How does a small helical protein grip a surface where lysines and arginines surround a few exposed nonpolar side chains? Carboxylates can pair with the charges, but water competes for them, while hydrophobic contact depends on a good fit. That is the problem posed by this site on the large ribosomal subunit protein uL6.

The target: MSRVGKQPVEIPSGVTVTVTPDNVVTVKGTKGQLEKAMHKDMKIAVEDNKVVVTRPSDSKNHKALHGLTRALINNMVIGVTEGFSKTLQLVGVGYKAQLKGKSLILNLGYSHPIEVASIEGVTFEIPDANTVVVKGINKELVGSVAADIRTFRKPEPYKGKGIKYSDEVIRRKEGKTGK

The starting binder, an acidic minibinder of 75 residues: EDFYEDFDFDEDDLEDLLEALFEGDEERGRRVLRRMERKAEREGEKAEEVVEVLYEAFFYRQEEFFELVMELLNQ

Folding the sequences together gives this model.
């Protein structure tokens, strides 16, 4: 139970954390607020500007849930103070991204452009025509939206054409042949 | 749901990933995921797809990642 189980989550100034009897955690900060129900076996308390998570046993499952619960709360705190972003790169001749209001328009070599409707809690930014930044305070939502966008044209293994994460390593052995 | 049953994932790798996740250690997580990717290359395309899912979930979909890894560890 050392570093993961006992380490409390620090609550920075300007952040408020509340917990209901059914383990619904609400975190409020400068960028907004988040709410998430945590596993009911975990005990969550707010003490002296820290969030303390306590597990009911030393079972492998409870130790893992304890670490996850702490990590999720920490992400909520970071989200409402700093926010999260995930950057995607469009690789391919003629591939472009642009905004239509709050919606994302992708030209990916198909016969028609793909429109990604605006999503509550997510902001799209296009610093250049080949780069899409997915922003939000909810880490899992940002990740899910970025993953969905990537699936519109996953990178092909030989030339790397497609939508990739900016930190993604080129994949040579995905089992596809040709293009 | 059970599309991982054809592979025997190294328990030490899965536990290393969980620890990296809880500590927010992206470099460690990436290093472990690359090790798993190299092992999966010897197993074939299906194993490589599993590691791709783990890569995507590890960084931003941590609850989904956790549930998947715990399922693998309990099998």
């Amino acid at each position: 139970m050392s570093r993961v189980g006992k380490q409390p989550v620090e609550i920075p100034s300007g952040v408020t954390v509340t917990v209901t009897p059914d383990n619904v955690v609400t975190v409020k900060g400068t960028k907004g607020q988040l709410e998430k129900a945590m596993h009911k076996d975990m005990k969550i308390a707010v003490e002296d500007n820290k969030v303390v998570v306590t597990r009911p046993s030393d079972s492998k499952n409870h130790k893992a849930l304890h670490g996850l619960t702490r990590a999720l709360i920490n992400n909520m705190v970071i989200g409402v103070t700093e926010g999260f972003s995930k950057t995607l790169q469009l690789v391919g001749v003629g591939y472009k991204a642009q905004l239509k209001g709050k919606s994302l328009i992708l030209n990916l070599g198909y016969s028609h452009p793909i429109e990604v409707a605006s999503i509550e809690g997510v902001t799209f930014e296009i610093p250049d025509a080949n780069t899409v930044v997915v922003k939000g305070i909810n880490k899992e939502l940002v990740g899910s939206v970025a993953a969905d966008i990537r699936t519109f044209r996953k990178p092909e293994p030989y030339k790397g054409k497609g939508i990739k994460y900016s930190d993604e390593v080129i994949r040579r052995k995905e089992g596809k042949t040709g293009k | 749901e059970d599309f991982y049953e054809d592979f025997d994932f190294d328990e030490d790798d899965l536990e290393d990933l969980l620890e990296a996740l809880f500590e927010g250690d992206e470099e460690r997580g990436r290093r472990v995921l690359r090790r798993m990717e190299r092992k999966a290359e010897r197993e074939g395309e299906k194993a490589e797809e599993v590691v791709e899912v783990l890569y995507e979930a590890f960084f931003y979909r941590q609850e989904e990642f956790f549930e998947l890894v715990m399922e693998l560890l309990n099998q």

All structures and binding outcomes here are computed predictions, with nothing measured in an assay. Each mutant is built on the running best, and every replacement is in the binder.

The first mutant is Y60W, in helix 3. The tyrosine lies against target S85, K86, K139, V142 and G143 and hydrogen bonds to the S85 backbone. Y60W presumably makes the binder superior to the starting design, and it is kept. Tryptophan gives up the hydrogen bond but also reaches target F84, suggesting that broad ring contact is worth more here than a hydroxyl.

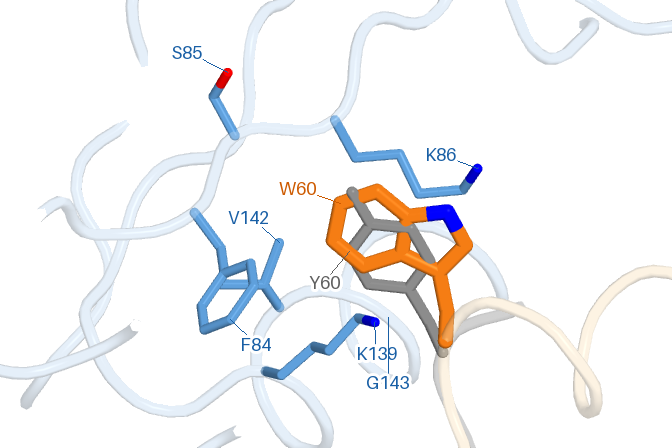
Y60W by target F84, K86 and V142, with the old side chain gray, the new one orange and target residues blue. These views use one predicted model apiece and draw its polar contacts as dashes; the text follows the consensus of the predictions, so the two can differ.

Next, F22I in helix 1 comes with Q62P at the start of helix 4. F22 touches target G67, and Q62 hydrogen bonds to target N75 and, through a backbone bond, E140. Modelled in complex, this mutant is seemingly a stronger binder, so both replacements stay. I22 meets target K63 and A64, and P62 rests against E140. Proline often suits a helix's first turn, though either replacement could be responsible.

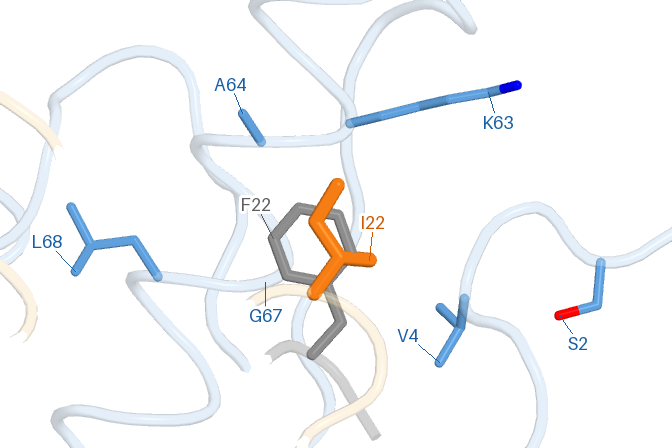
F22I near target K63, A64 and G67.

L18F and F66S alter neighbours of one target helix: L18 touches its A64, and F66 covers A64, L65 and L68. With both in place, predicted binding is far weaker than for the running best. F18 still meets A64, but S66 only grazes the patch, and binder I22 loses its contacts. Uncovering that nonpolar surface is the likeliest cost.

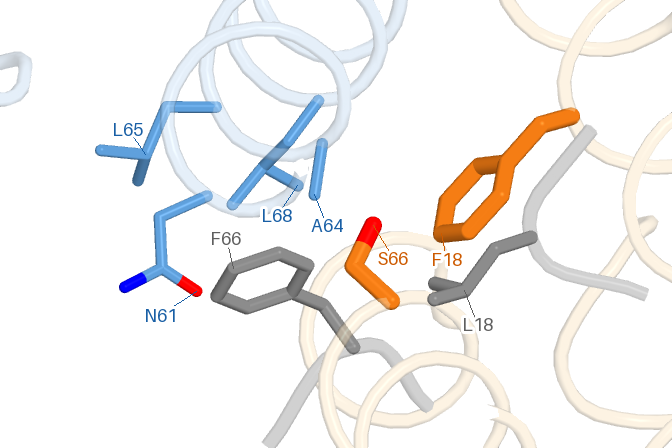
F66S and L18F around target A64, L65 and L68.

E41Q and R61H change a helix 2 glutamate paired with target R171 and a loop arginine lying along target E140 and S144. From what the model says, they likely diminish binding. Q41 still touches R171 without the salt bridge, and H61 keeps the arginine's neighbours and adds G143. Contact survives, so lost charge at either position may be the problem.

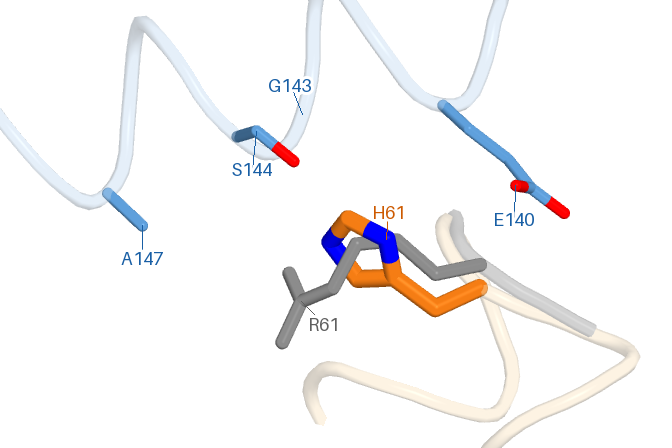
R61H beside target E140, G143 and S144.

E23N and M70E involve residues that merely brush target Q7 and N61, respectively. Against the running best, the pair is predicted to leave a far poorer binder. N23 touches target K6, E70 skims N61 and A64, and binder E52 loses its bridge to target K154. These small shifts do not explain so large a drop.

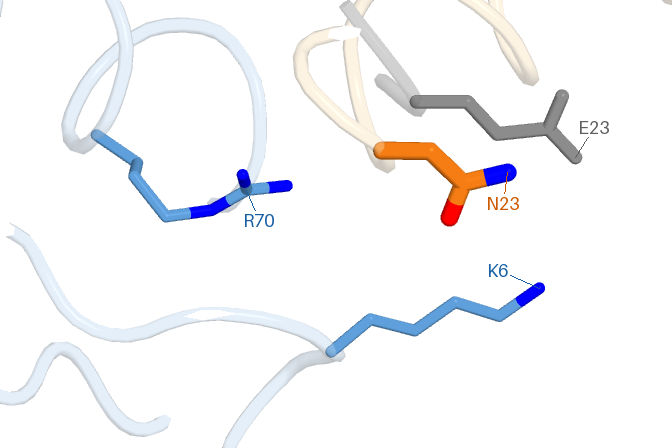
E23N near target K6 and R70.

E41A and E63Y replace glutamates that bridge to target R171 and K36, with E63 also touching L68. They leave the modelled hold on the target much looser. A41 makes no lasting contact, and Y63 stays against L68 without pairing with K36. Losing both salt bridges is a plausible cause, though their shares cannot be separated.

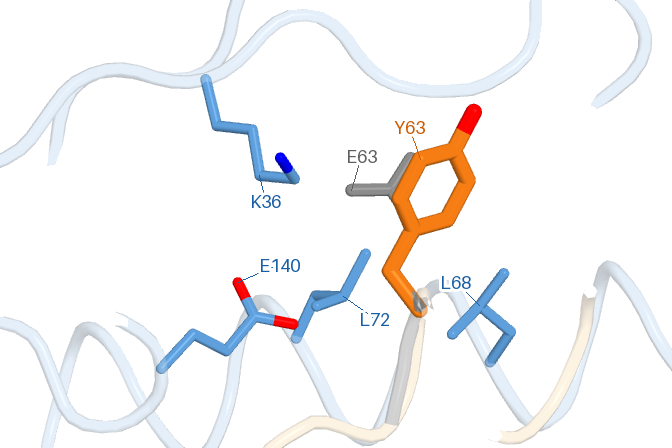
E63Y among target K36, L68, L72 and E140.

R61K and M70T revisit the arginine beside target E140 and S144 and the methionine skimming N61. Together they presumably make the binder far inferior to the running best. K61 keeps E140 but loses S144, and T70 sits clear of the target. Positive charge alone may not substitute for arginine's shape, but losing the methionine could also matter.

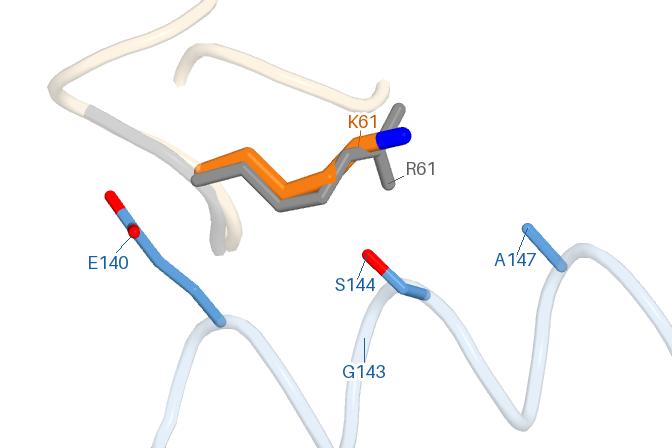
R61K near target E140 and S144.

E56Q neutralizes a helix 3 glutamate that bridges to target R150 and hydrogen bonds to Y165. In the modelled complex, this mutant is seemingly no different as a binder, and it is not adopted. Glutamine stays against Y165 and hydrogen bonds to target K86, which may offset the lost bonds.

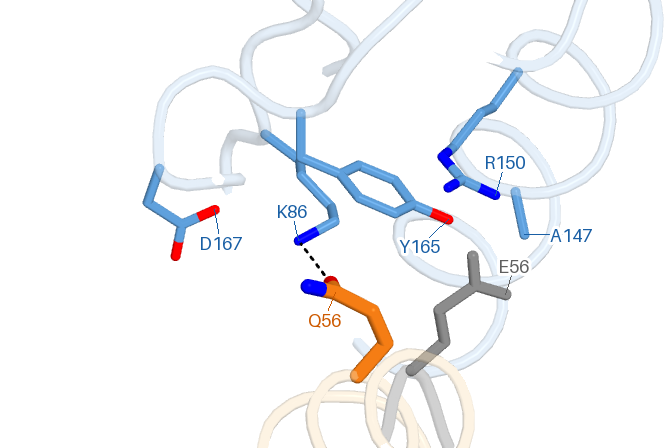
E56Q among target K86, R150 and Y165.

L21F and G24E, in helix 1 and the following loop, change residues with no persistent target contact. With both in place, predicted binding is stronger, and this mutant becomes the running best. F21 reaches target L68, and E24 forms a salt bridge with target R70. Each appears to extend the interface with matching chemistry, though neither is tested alone.

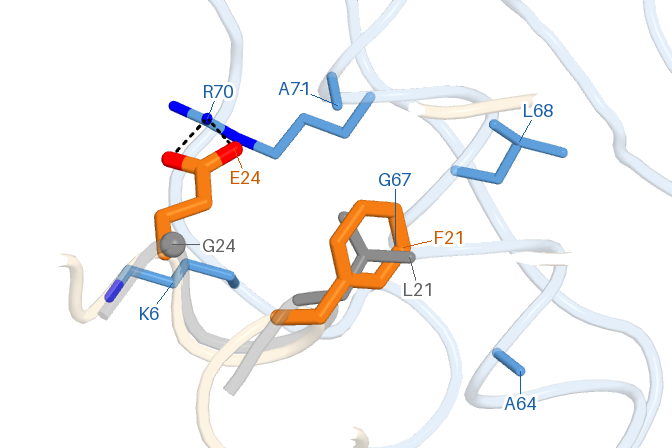
L21F and G24E near target L68 and R70.

E56Q is tried again on this new background, where the glutamate still engages target R150 and Y165. The model says it likely has no effect on binding. Glutamine again finds target K86, so the charge at position 56 looks dispensable.

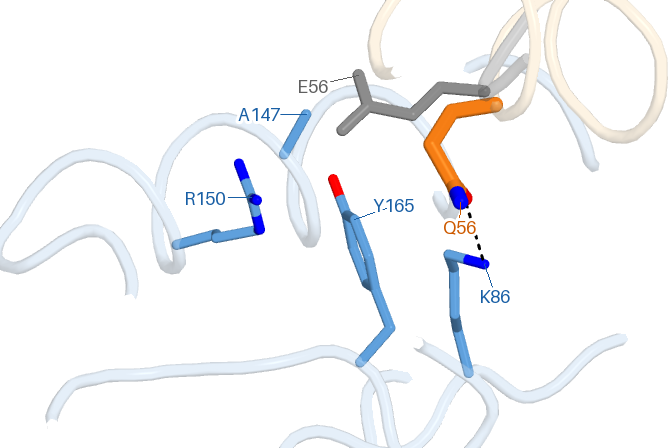
E56Q with target K86, A147, R150 and Y165.

E11K and E67R reverse charges in helices 1 and 4, at positions with no regular target partner. Against the running best, they are predicted to leave binding essentially unchanged, and neither is kept. The new side chains find no partner either, which probably explains the tolerance.

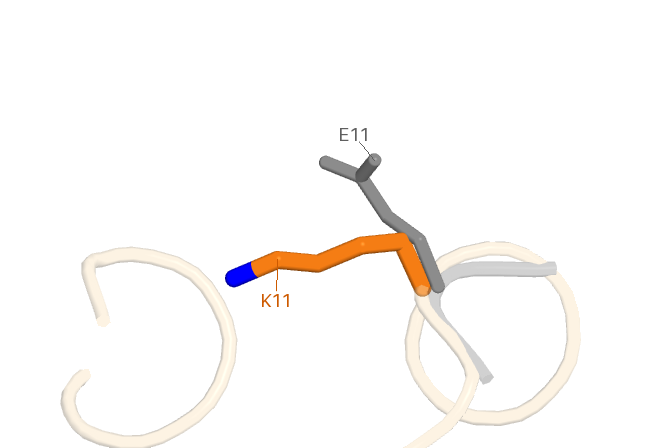
E11K, with no target residue close enough to draw.

E67R is then combined with E71R, another helix 4 glutamate that makes no sustained contact. They leave the computed hold as it was and are not carried forward. Neither arginine engages the target, suggesting that charge matters little away from the interface.

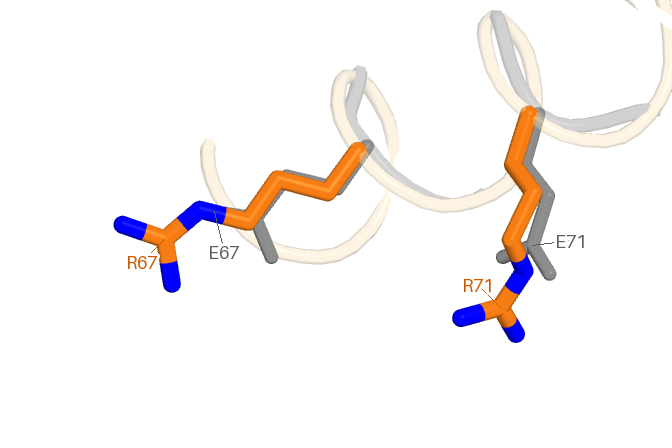
E67R and E71R, with no target residue near enough to show.

E24R and E52I replace the partner of target R70 and a helix 3 glutamate that bridges to target R150 and K154, close to the like-charged E168. This pair presumably makes the binder inferior to the running best. R24 now puts positive charge beside R70, while I52 touches R150, Y165 and E168 without any ion pair. Repulsion and lost bridges could both contribute.

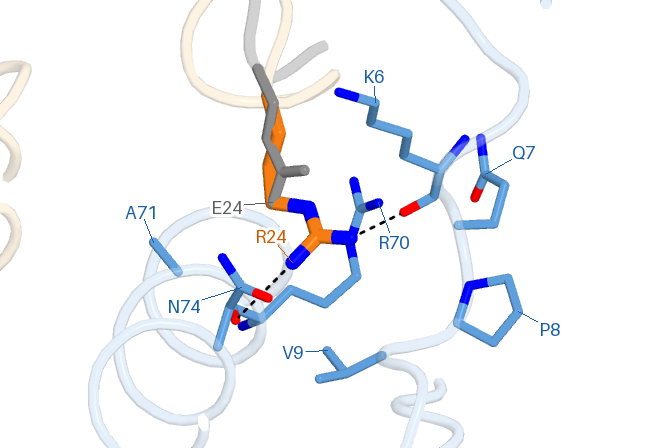
E24R near target K6, R70 and N74.

F66Y adds a hydroxyl to the ring covering target A64, L65 and L68. As modelled, the mutant seemingly binds no differently, so phenylalanine stays. Tyrosine covers the same patch and hydrogen bonds to target N61. The ring probably does the work, with the new bond perhaps just replacing one to water.

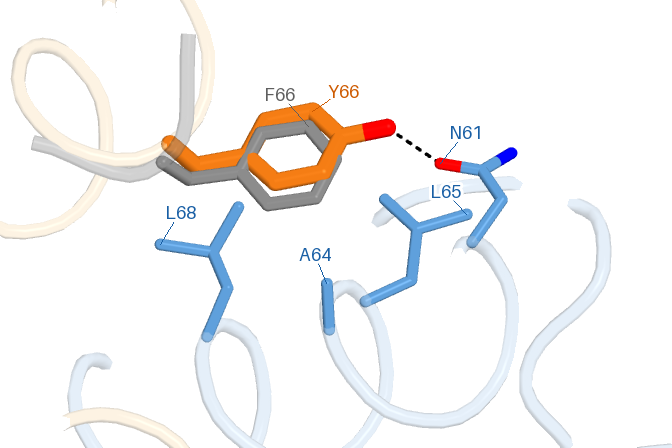
F66Y beside target N61, A64, L65 and L68.

R61L puts a nonpolar side chain where the arginine meets target E140 and S144. With it in place, predicted binding is far weaker. Leucine has no lasting contact, and the binder adopts a different pose. This replacement isolates position 61, and it fits the histidine and lysine mutants in suggesting that arginine's long, charged side chain helps seat the binder.

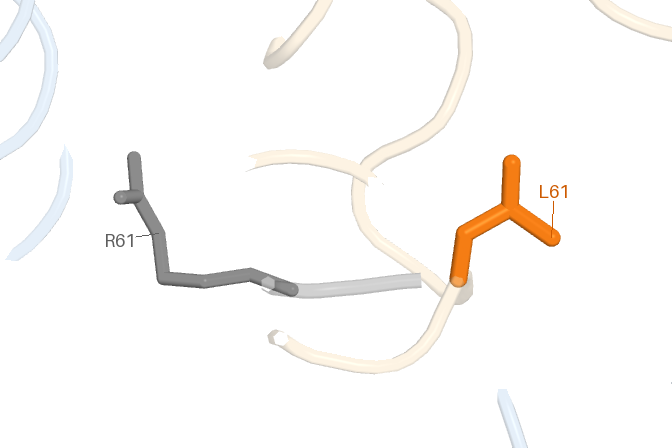
R61L, with the old binder laid onto the new pose and no target residue close enough to draw.

E15T and E23D change helix 1 glutamates that here bridge to target K60 and K6, respectively. According to the model, they likely have no effect on binding, and neither is retained. D23 preserves the K6 bridge, while T15 hardly reaches K60, so the K60 pairing seems to contribute little.

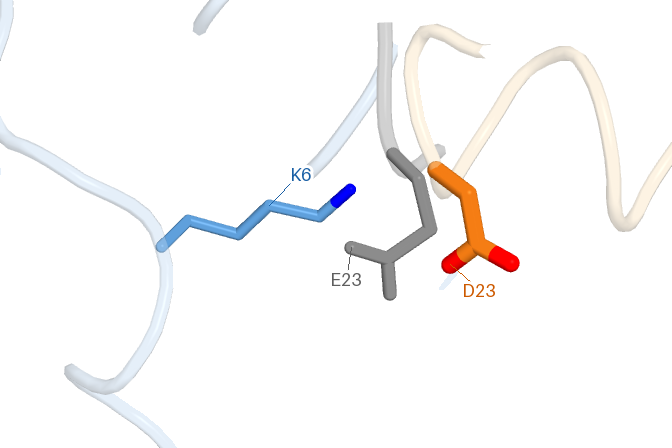
E23D beside target K6.

I22F and W60Y restore two starting residues, replacing the isoleucine against target K63 and A64 and the tryptophan that reaches F84. Against the running best, they are predicted to leave a far poorer binder. F22 shifts to target G67, and Y60 regains the S85 backbone bond but loses F84. This agrees with the earlier preference for tryptophan, although position 22 may share the cost.

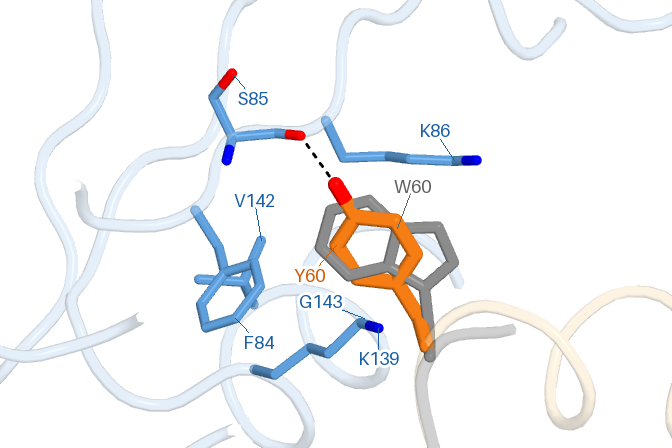
W60Y among target F84, S85, K86 and V142.

The best design overall is therefore the mutant that added L21F and G24E to Y60W, F22I and Q62P. It is predicted to bind far better than the start, with a confidently modelled interface.

Its sequence: EDFYEDFDFDEDDLEDLLEAFIEEDEERGRRVLRRMERKAEREGEKAEEVVEVLYEAFFWRPEEFFELVMELLNQ

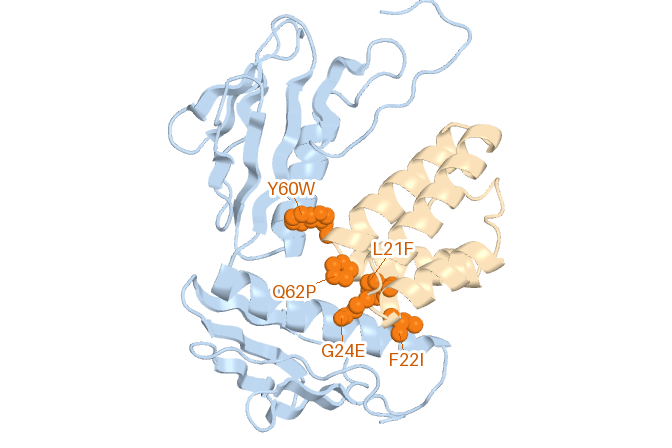
The final complex, target pale blue and binder pale orange, with side chains that differ from the start as orange spheres.

For this target, the predictions favor nonpolar contact in two places. Binder position 60 does best with tryptophan, reaching target F84 and V142. The target helix bearing A64, L65 and L68 suits an aromatic ring at binder position 66, phenylalanine or tyrosine, flanked by L18, F21 and I22. Between these patches, the predictions favor arginine at 61, with proline at 62 beside it.

Around the edge, they favor binder carboxylates at 24, 41, 52 and 63, facing target R70, R171, R150/K154 and K36, although that evidence comes from paired replacements. Binder positions 11, 15, 56, 67 and 71 tolerated the changes tried. The predictions argue against replacing R61, shrinking the ring at 66 or putting positive charge opposite target R70. Binder M70 also deserves caution, since both mutants that replaced it, each alongside another change, were predicted to bind far worse.